# Editing a nanobody against a TusA family sulfurtransferase

The starting design is a nanobody (VHH) that lays its CDR3 loop alongside a strand of its target, a TusA family sulfurtransferase from Hyphomicrobiales.

Target sequence: MSANEETIYLLDMKGLRCPIPVARTRKAVRKLPSGTQIRVECTDPLADIDIPHMVNTDGHQLLDKGAIDGVRWYLIRLS

Starting binder: EVQVVESGGGLVQPGGSLRLSCAASGFPATLTITEIAWYRQAPGNQHERVAIINRGGETVYRDSVKGRFTISRDNAKNTGYLQMNSLKSEDTAVYYCATLALDLDNGDLLIIYWGQGTQVTVSS

The two are predicted to dock like this:
Amino acid sequence: MSANEETIYLLDMKGLRCPIPVARTRKAVRKLPSGTQIRVECTDPLADIDIPHMVNTDGHQLLDKGAIDGVRWYLIRLS
Amino acid sequence: EVQVVESGGGLVQPGGSLRLSCAASGFPATLTITEIAWYRQAPGNQHERVAIINRGGETVYRDSVKGRFTISRDNAKNTGYLQMNSLKSEDTAVYYCATLALDLDNGDLLIIYWGQGTQVTVSS
């Protein structure tokens, strides 16, 4: 009996500061099909504003977010 | 092939306890489990994240379960646990284990493996 699985593309933006995480995420997303799930990982505190704003502005769906030990992550389904 | 199997669900009275287990097996050597999470879904509700634990043992809990639930993991066995104390009727749901695995050969790729779920019912 096999488990159900979902694939998520990891976009590593740790150590990068505003506006670079948003700019690079947008560039990477252009290569990805609609419906793809991505996980963006950031350390810049401004990512808590910038990434959700990009998700909303670009019409994607923010599925989940969290933070552990200074690393912030955002799970997004691309439109 | 990868298997994720939950166990430990059941019927309990309010204030009771249950311990859920999540046994993950069949991972090829190219995959490393980075996170284990518990989600739950009650009838008519969207599923929600209850707790997550990373490989280093760091945890995040949903506010409504903080202080009552404890997530833990045994990395050697690829097994996760959810100790649920002081159970309330609103905790009634199907509980799902999710394991997040990183593909070491393709470091850009995470895979979530879901179990089939285990029912928890809290009823007087």

Numbering is sequential along each chain and follows no antibody scheme. Binder residues D108, L110, I112 and W114 form backbone hydrogen bonds with target L10, I8, E6 and N4, respectively. Binder E35 and R49 make salt bridges with target R39 and D64, while CDR2 rests against target I68. However plausible they look, all structures and binding effects here are computed, not measured. Each variant makes one edit to the current lead, the best binder so far, and is compared with it.

## 1. What does L to D at position 109 do?

Prediction: The modelled interface deteriorates sharply. In CDR3, L109 rests against target T7, whereas the aspartate variant cannot be placed reliably. Trading a nonpolar contact for a charge may unsettle the paired strand.

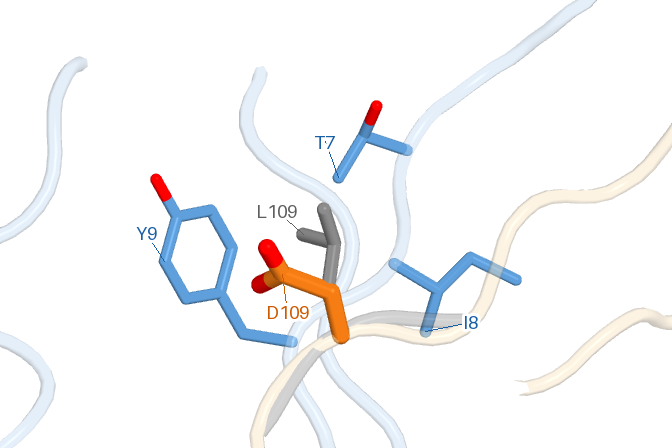
L to D at position 109, with the old side chain gray, the new one orange, and target T7, I8 and Y9 blue. These views use one predicted model apiece and draw its polar contacts as dashes; only those that persist from model to model count as bonds in the text.

## 2. How does G to Y at position 107 fare?

Prediction: Computed affinity is essentially unchanged. This CDR3 glycine only grazes target L10, and tyrosine does no more despite its ring.

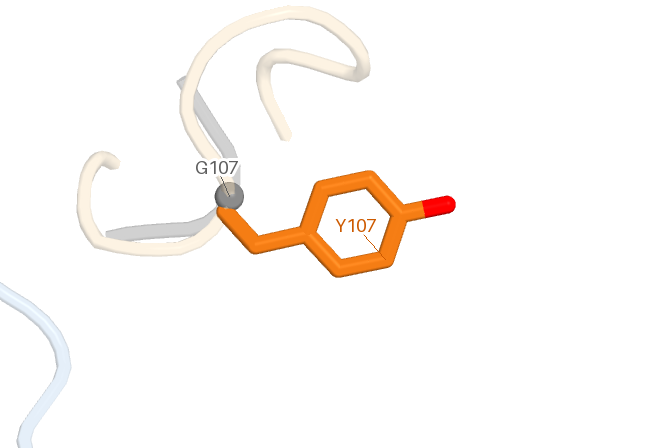
G to Y at position 107, with no target residue near enough to draw.

## 3. What about G to W at position 107?

Prediction: The variant is expected to bind about as well as the current lead. Tryptophan also just brushes target L10, while binder L109 loses contact with target T7. Extra bulk seems to find little to grip here.

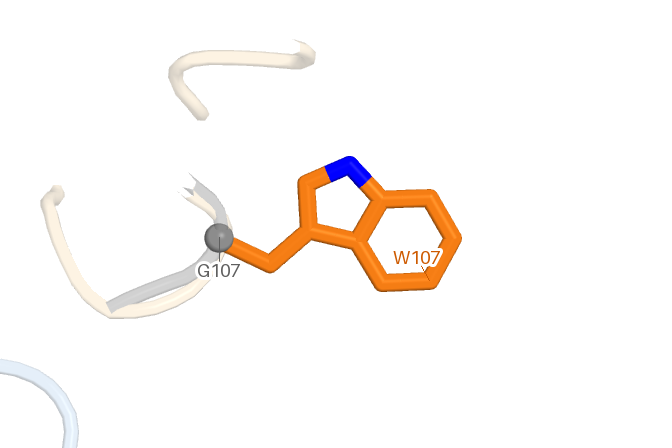
G to W at position 107, with no target residue in drawing range.

## 4. What follows from L to W at position 110?

Prediction: A weaker binder is expected. L110, in CDR3, bonds to the backbone of target I8 and nestles among target I8, L10 and R39. Tryptophan may fit that space poorly, but its placement is too uncertain to tell.

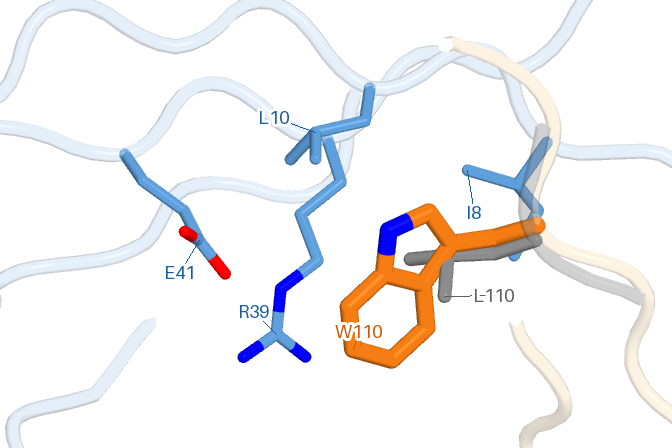
L to W at position 110, beside target I8, L10, R39 and E41.

## 5. What does L to D at position 110 change?

Prediction: Modelled affinity is far lower, and no dependable binding arrangement emerges. Although target R39 offers a positive charge nearby, short, charged aspartate probably cannot replace leucine against the nonpolar target residues I8 and L10.

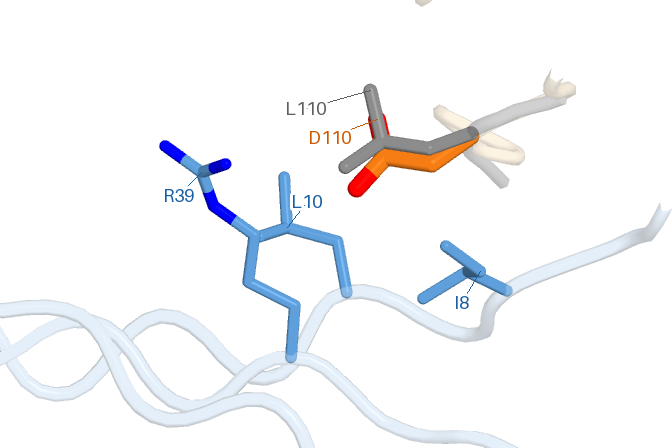
L to D at position 110, overlaid on the earlier design's pose, with target I8, L10 and R39.

## 6. How does L to F at position 110 compare?

Prediction: Computed affinity decreases. Phenylalanine keeps leucine's nonpolar character, so that alone appears insufficient beside target I8 and L10. The variant's pose is uncertain, leaving no contacts to explain the loss.

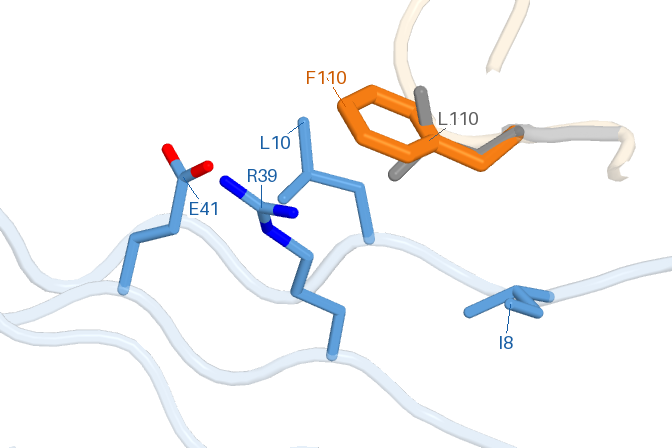
L to F at position 110, near target I8, L10, R39 and E41.

## 7. What happens with Y to D at position 113?

Prediction: This is expected to be a much weaker binder. Y113, in CDR3, lies against target A3 and E5. The variant has no trustworthy pose, but repulsion between aspartate and target E5 is a plausible cause.

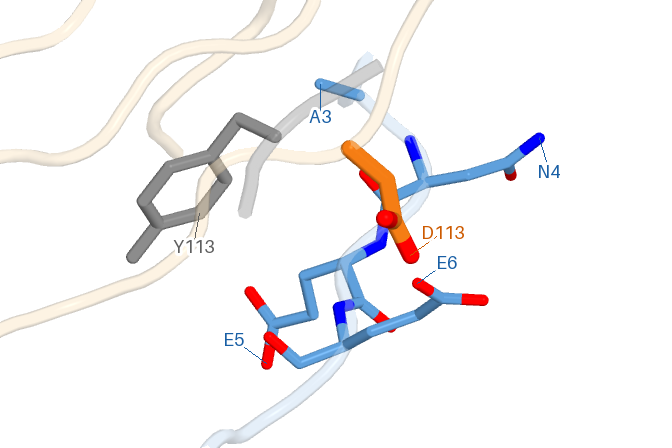
Y to D at position 113, overlaid on the earlier design's pose, with target A3 to E6.

## 8. And Y to P at position 113?

Prediction: The modelled interface deteriorates severely, and the binder's placement becomes unclear. Proline removes the ring that meets target A3 and E5. It also constrains the backbone, which may disturb the hydrogen bonds of neighbouring binder residues I112 and W114.

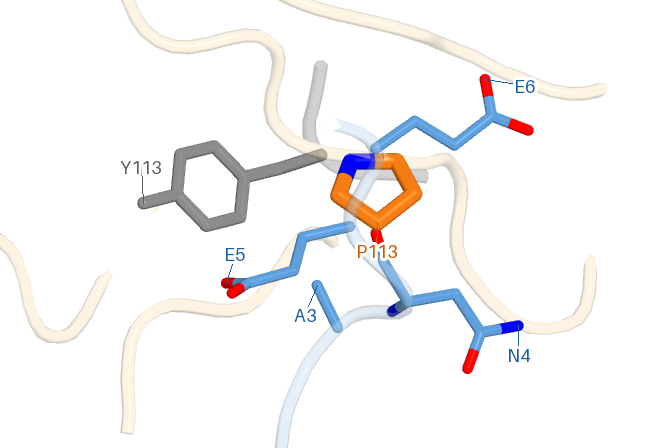
Y to P at position 113, overlaid on the earlier design's pose, with target A3 to E6.

## 9. What does D to H at position 108 do?

Prediction: Computed affinity increases, and this variant becomes the current lead. Either CDR3 residue makes the same backbone hydrogen bond with target L10, so the contacts do not explain the gain. Shedding a negative charge near an acidic target surface might contribute.

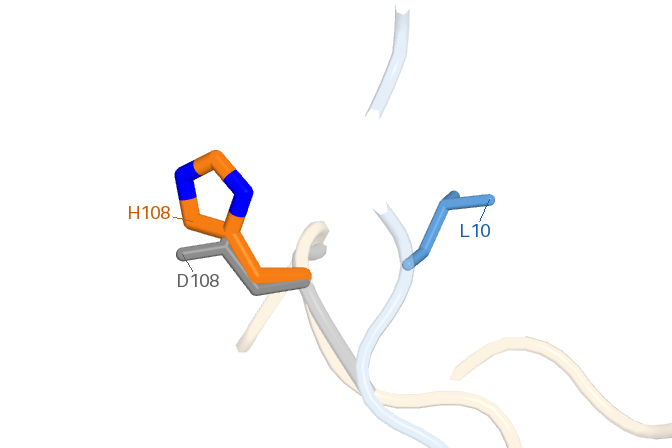
D to H at position 108, beside target L10.

## 10. How does L to K at position 110 fare?

Prediction: Modelled affinity is much lower. Lysine keeps the backbone bond to target I8 and forms a salt bridge with target E41, but gives up leucine's packing and brings positive charge close to target R39. Those costs apparently outweigh the bridge.

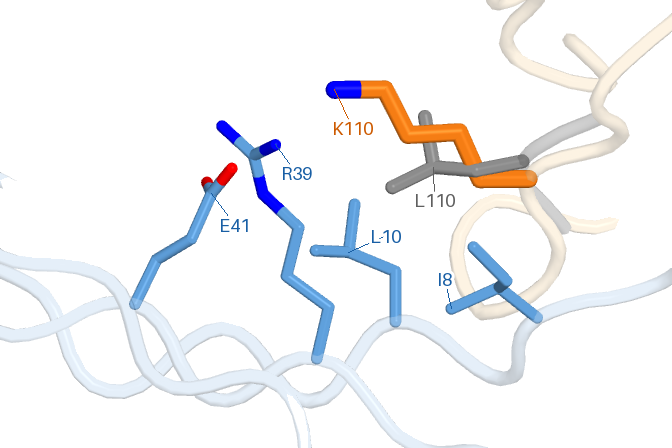
L to K at position 110, among target I8, L10, R39 and E41.

## 11. What follows from E to Y at position 35?

Prediction: A far weaker binder is expected. E35, in CDR1, forms a salt bridge with target R39, which neutral tyrosine cannot reproduce. That loss is a likely cause, though the variant cannot be positioned with confidence.

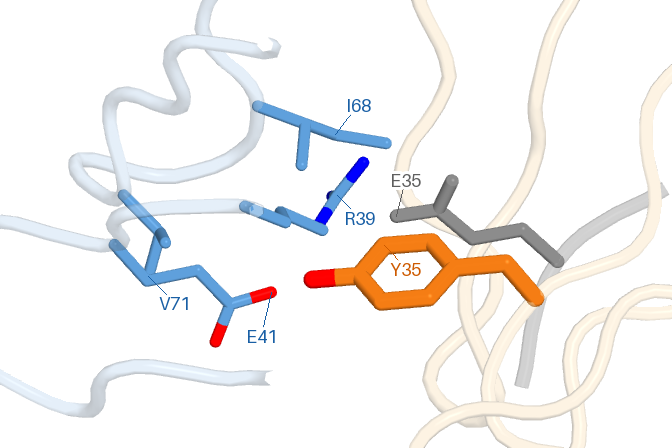
E to Y at position 35, with target R39, E41, I68 and V71.

## 12. With binder H108 in place, what does L to F at position 110 do?

Prediction: Computed affinity is again lower. This time the contacts can be read: phenylalanine keeps the backbone bond to target I8 and touches target L10 and R39, but no longer packs against I8. Its flat ring seems a poorer match than branched leucine.

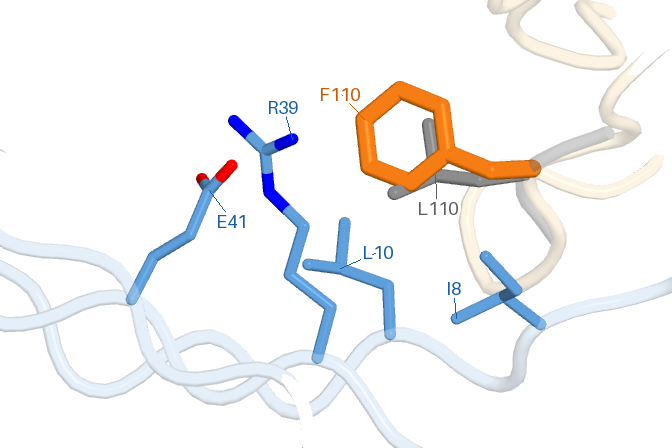
L to F at position 110, beside target I8, L10, R39 and E41.

## 13. What does V to L at position 60 change?

Prediction: The modelled interface improves, and the edit is carried forward. In CDR2, valine touches target I68, while leucine also reaches target W73. Binder I52 gains contact with target I68 as binder N54 loses it. The longer side chain probably covers this hydrophobic patch more fully.

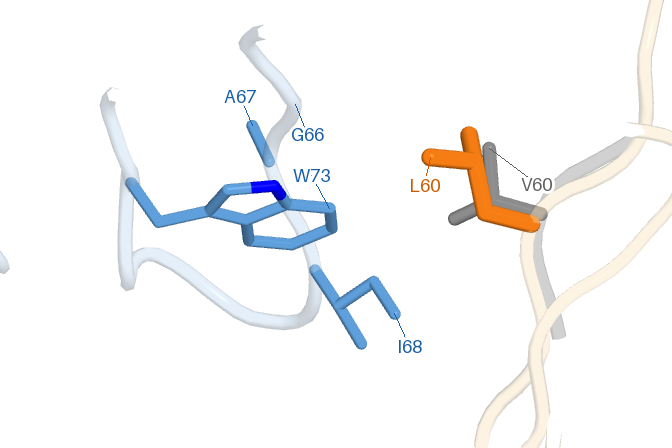
V to L at position 60, near target G66, A67, I68 and W73.

## 14. How does Y to R at position 113 compare?

Prediction: Computed affinity holds about level, so tyrosine stays. Arginine still lies against target E5 and adds a salt bridge to it. Binder L100, I112 and W114 gain packing, but the binder's N-terminus loses contacts with target S2 and A3, perhaps cancelling the benefit.

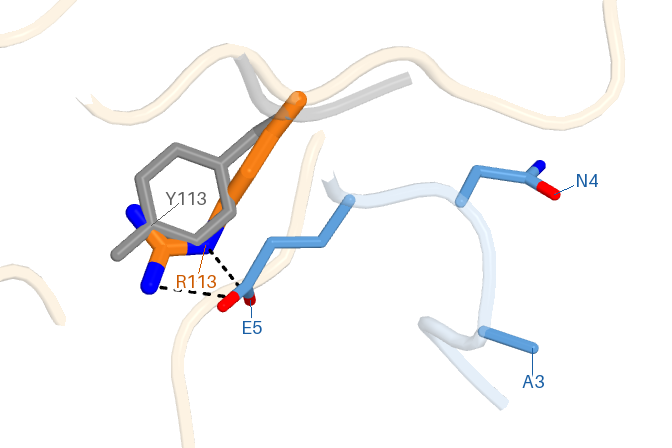
Y to R at position 113, alongside target A3, N4 and E5.

## 15. What happens with E to D at position 35?

Prediction: Modelled affinity decreases. Aspartate keeps the charge but is one carbon shorter, and the salt bridge to target R39 fades to a marginal contact. Binder I52 also loses packing, while binder W114 gains some. Reach appears to matter as well as charge.

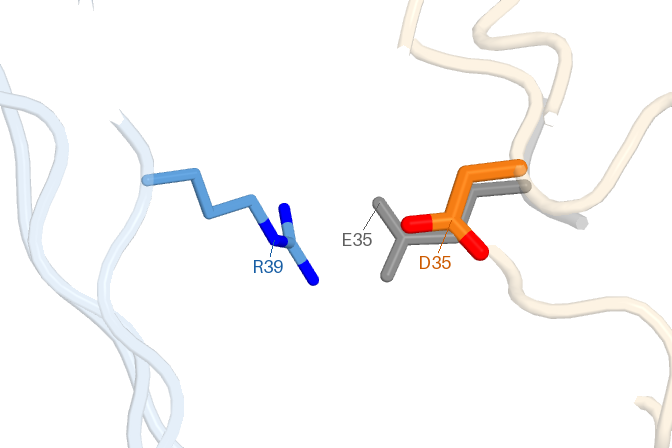
E to D at position 35, beside target R39.

## 16. What about I to R at position 112?

Prediction: This is expected to be a much stronger binder, and it becomes the current lead. The CDR3 backbone bond to target E6 persists, while side-chain contact shifts from target I8 to E6. A positive charge plausibly suits that acidic neighbour, but no salt bridge appears, so the contacts only partly explain so large a gain.

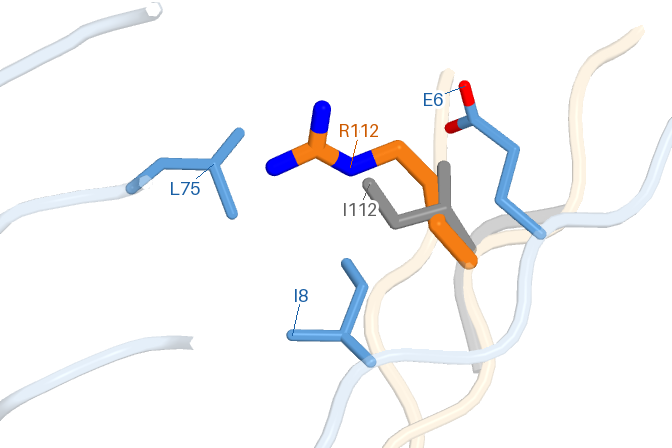
I to R at position 112, with target E6, I8 and L75.

## 17. What does L to S at position 110 do?

Prediction: The modelled interface deteriorates. Serine retains the backbone bond and touches target L10, but seems too small to pack against target I8 and R39. A new contact between binder L109 and target Y9 does not make up the difference.

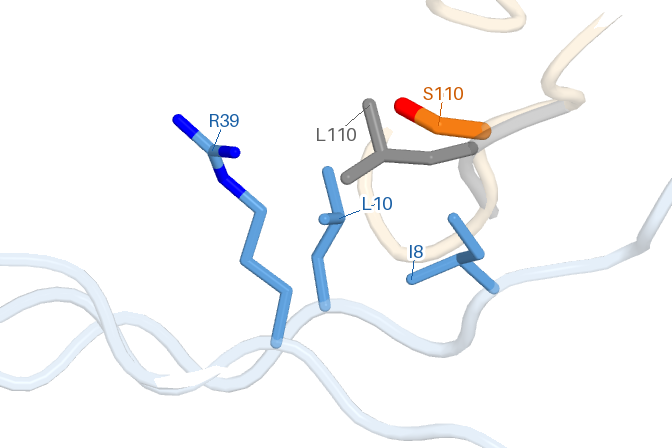
L to S at position 110, near target I8, L10 and R39.

## 18. How does L to Y at position 110 fare?

Prediction: Expected affinity is about the same, and leucine stays. Tyrosine preserves leucine's contacts and hydrogen-bonds to target E41, while binder L109 picks up target Y9. The hydroxyl's bond and the retained packing on target I8 may explain why this ring is tolerated when phenylalanine's is not.

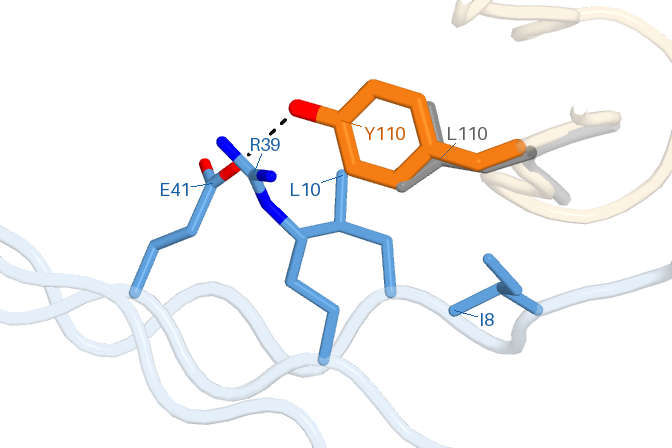
L to Y at position 110, among target I8, L10, R39 and E41.

## 19. What follows from L to E at position 110?

Prediction: Computed affinity is lower. Glutamate keeps the backbone bond and forms a salt bridge with target R39, but loses packing against target I8 and approaches the like-charged target E41. As with lysine, attracting one of these charged neighbours seems to mean repelling the other.

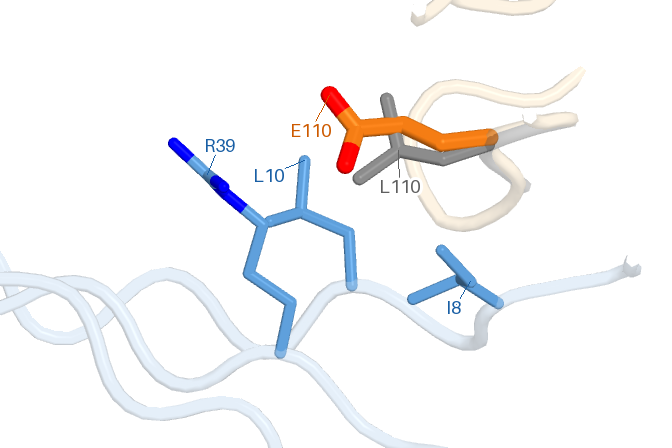
L to E at position 110, beside target I8, L10 and R39.

## Which design ranks highest?

The best design combines D to H at position 108, V to L at position 60 and I to R at position 112. Its predicted affinity is far higher than the starting design's, and its interface is modelled with confidence.

Final binder: EVQVVESGGGLVQPGGSLRLSCAASGFPATLTITEIAWYRQAPGNQHERVAIINRGGETLYRDSVKGRFTISRDNAKNTGYLQMNSLKSEDTAVYYCATLALDLDNGHLLIRYWGQGTQVTVSS

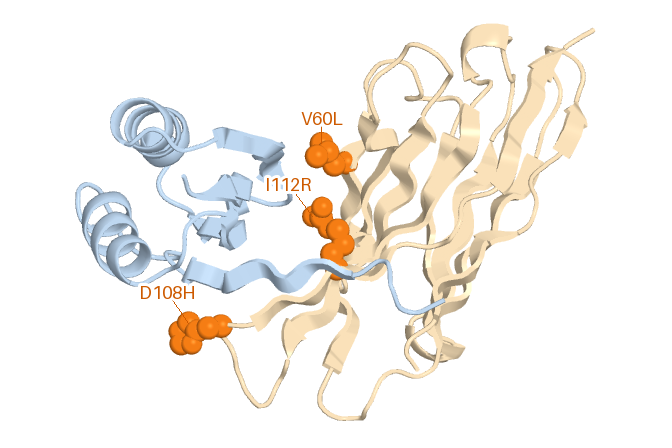
The whole final complex, with the target pale blue, the binder pale orange and the side chains that differ from the start as orange spheres.

## What does this target want from a binder?

The predictions favor a binder whose positions 108, 110, 112 and 114 pair, backbone to backbone, with the target's N4 to L10 stretch. Along it, they prefer histidine to aspartate at 108, leucine to aspartate at 109, and arginine to isoleucine at 112. Position 110 does best with leucine or tyrosine, which pack against target I8, L10 and R39 together. Position 113 accepts tyrosine or arginine beside target E5.

Away from that strand, the predictions favor glutamate at binder position 35, long enough to pair with target R39, and leucine at 60, spanning target I68 and W73.

They argue against aspartate or proline at 113, aspartate or tyrosine at 35, and charged residues, serine, phenylalanine or tryptophan at 110. Large rings at 107 bring no predicted benefit, and a new salt bridge is no assurance of higher predicted affinity, especially when it costs nonpolar packing.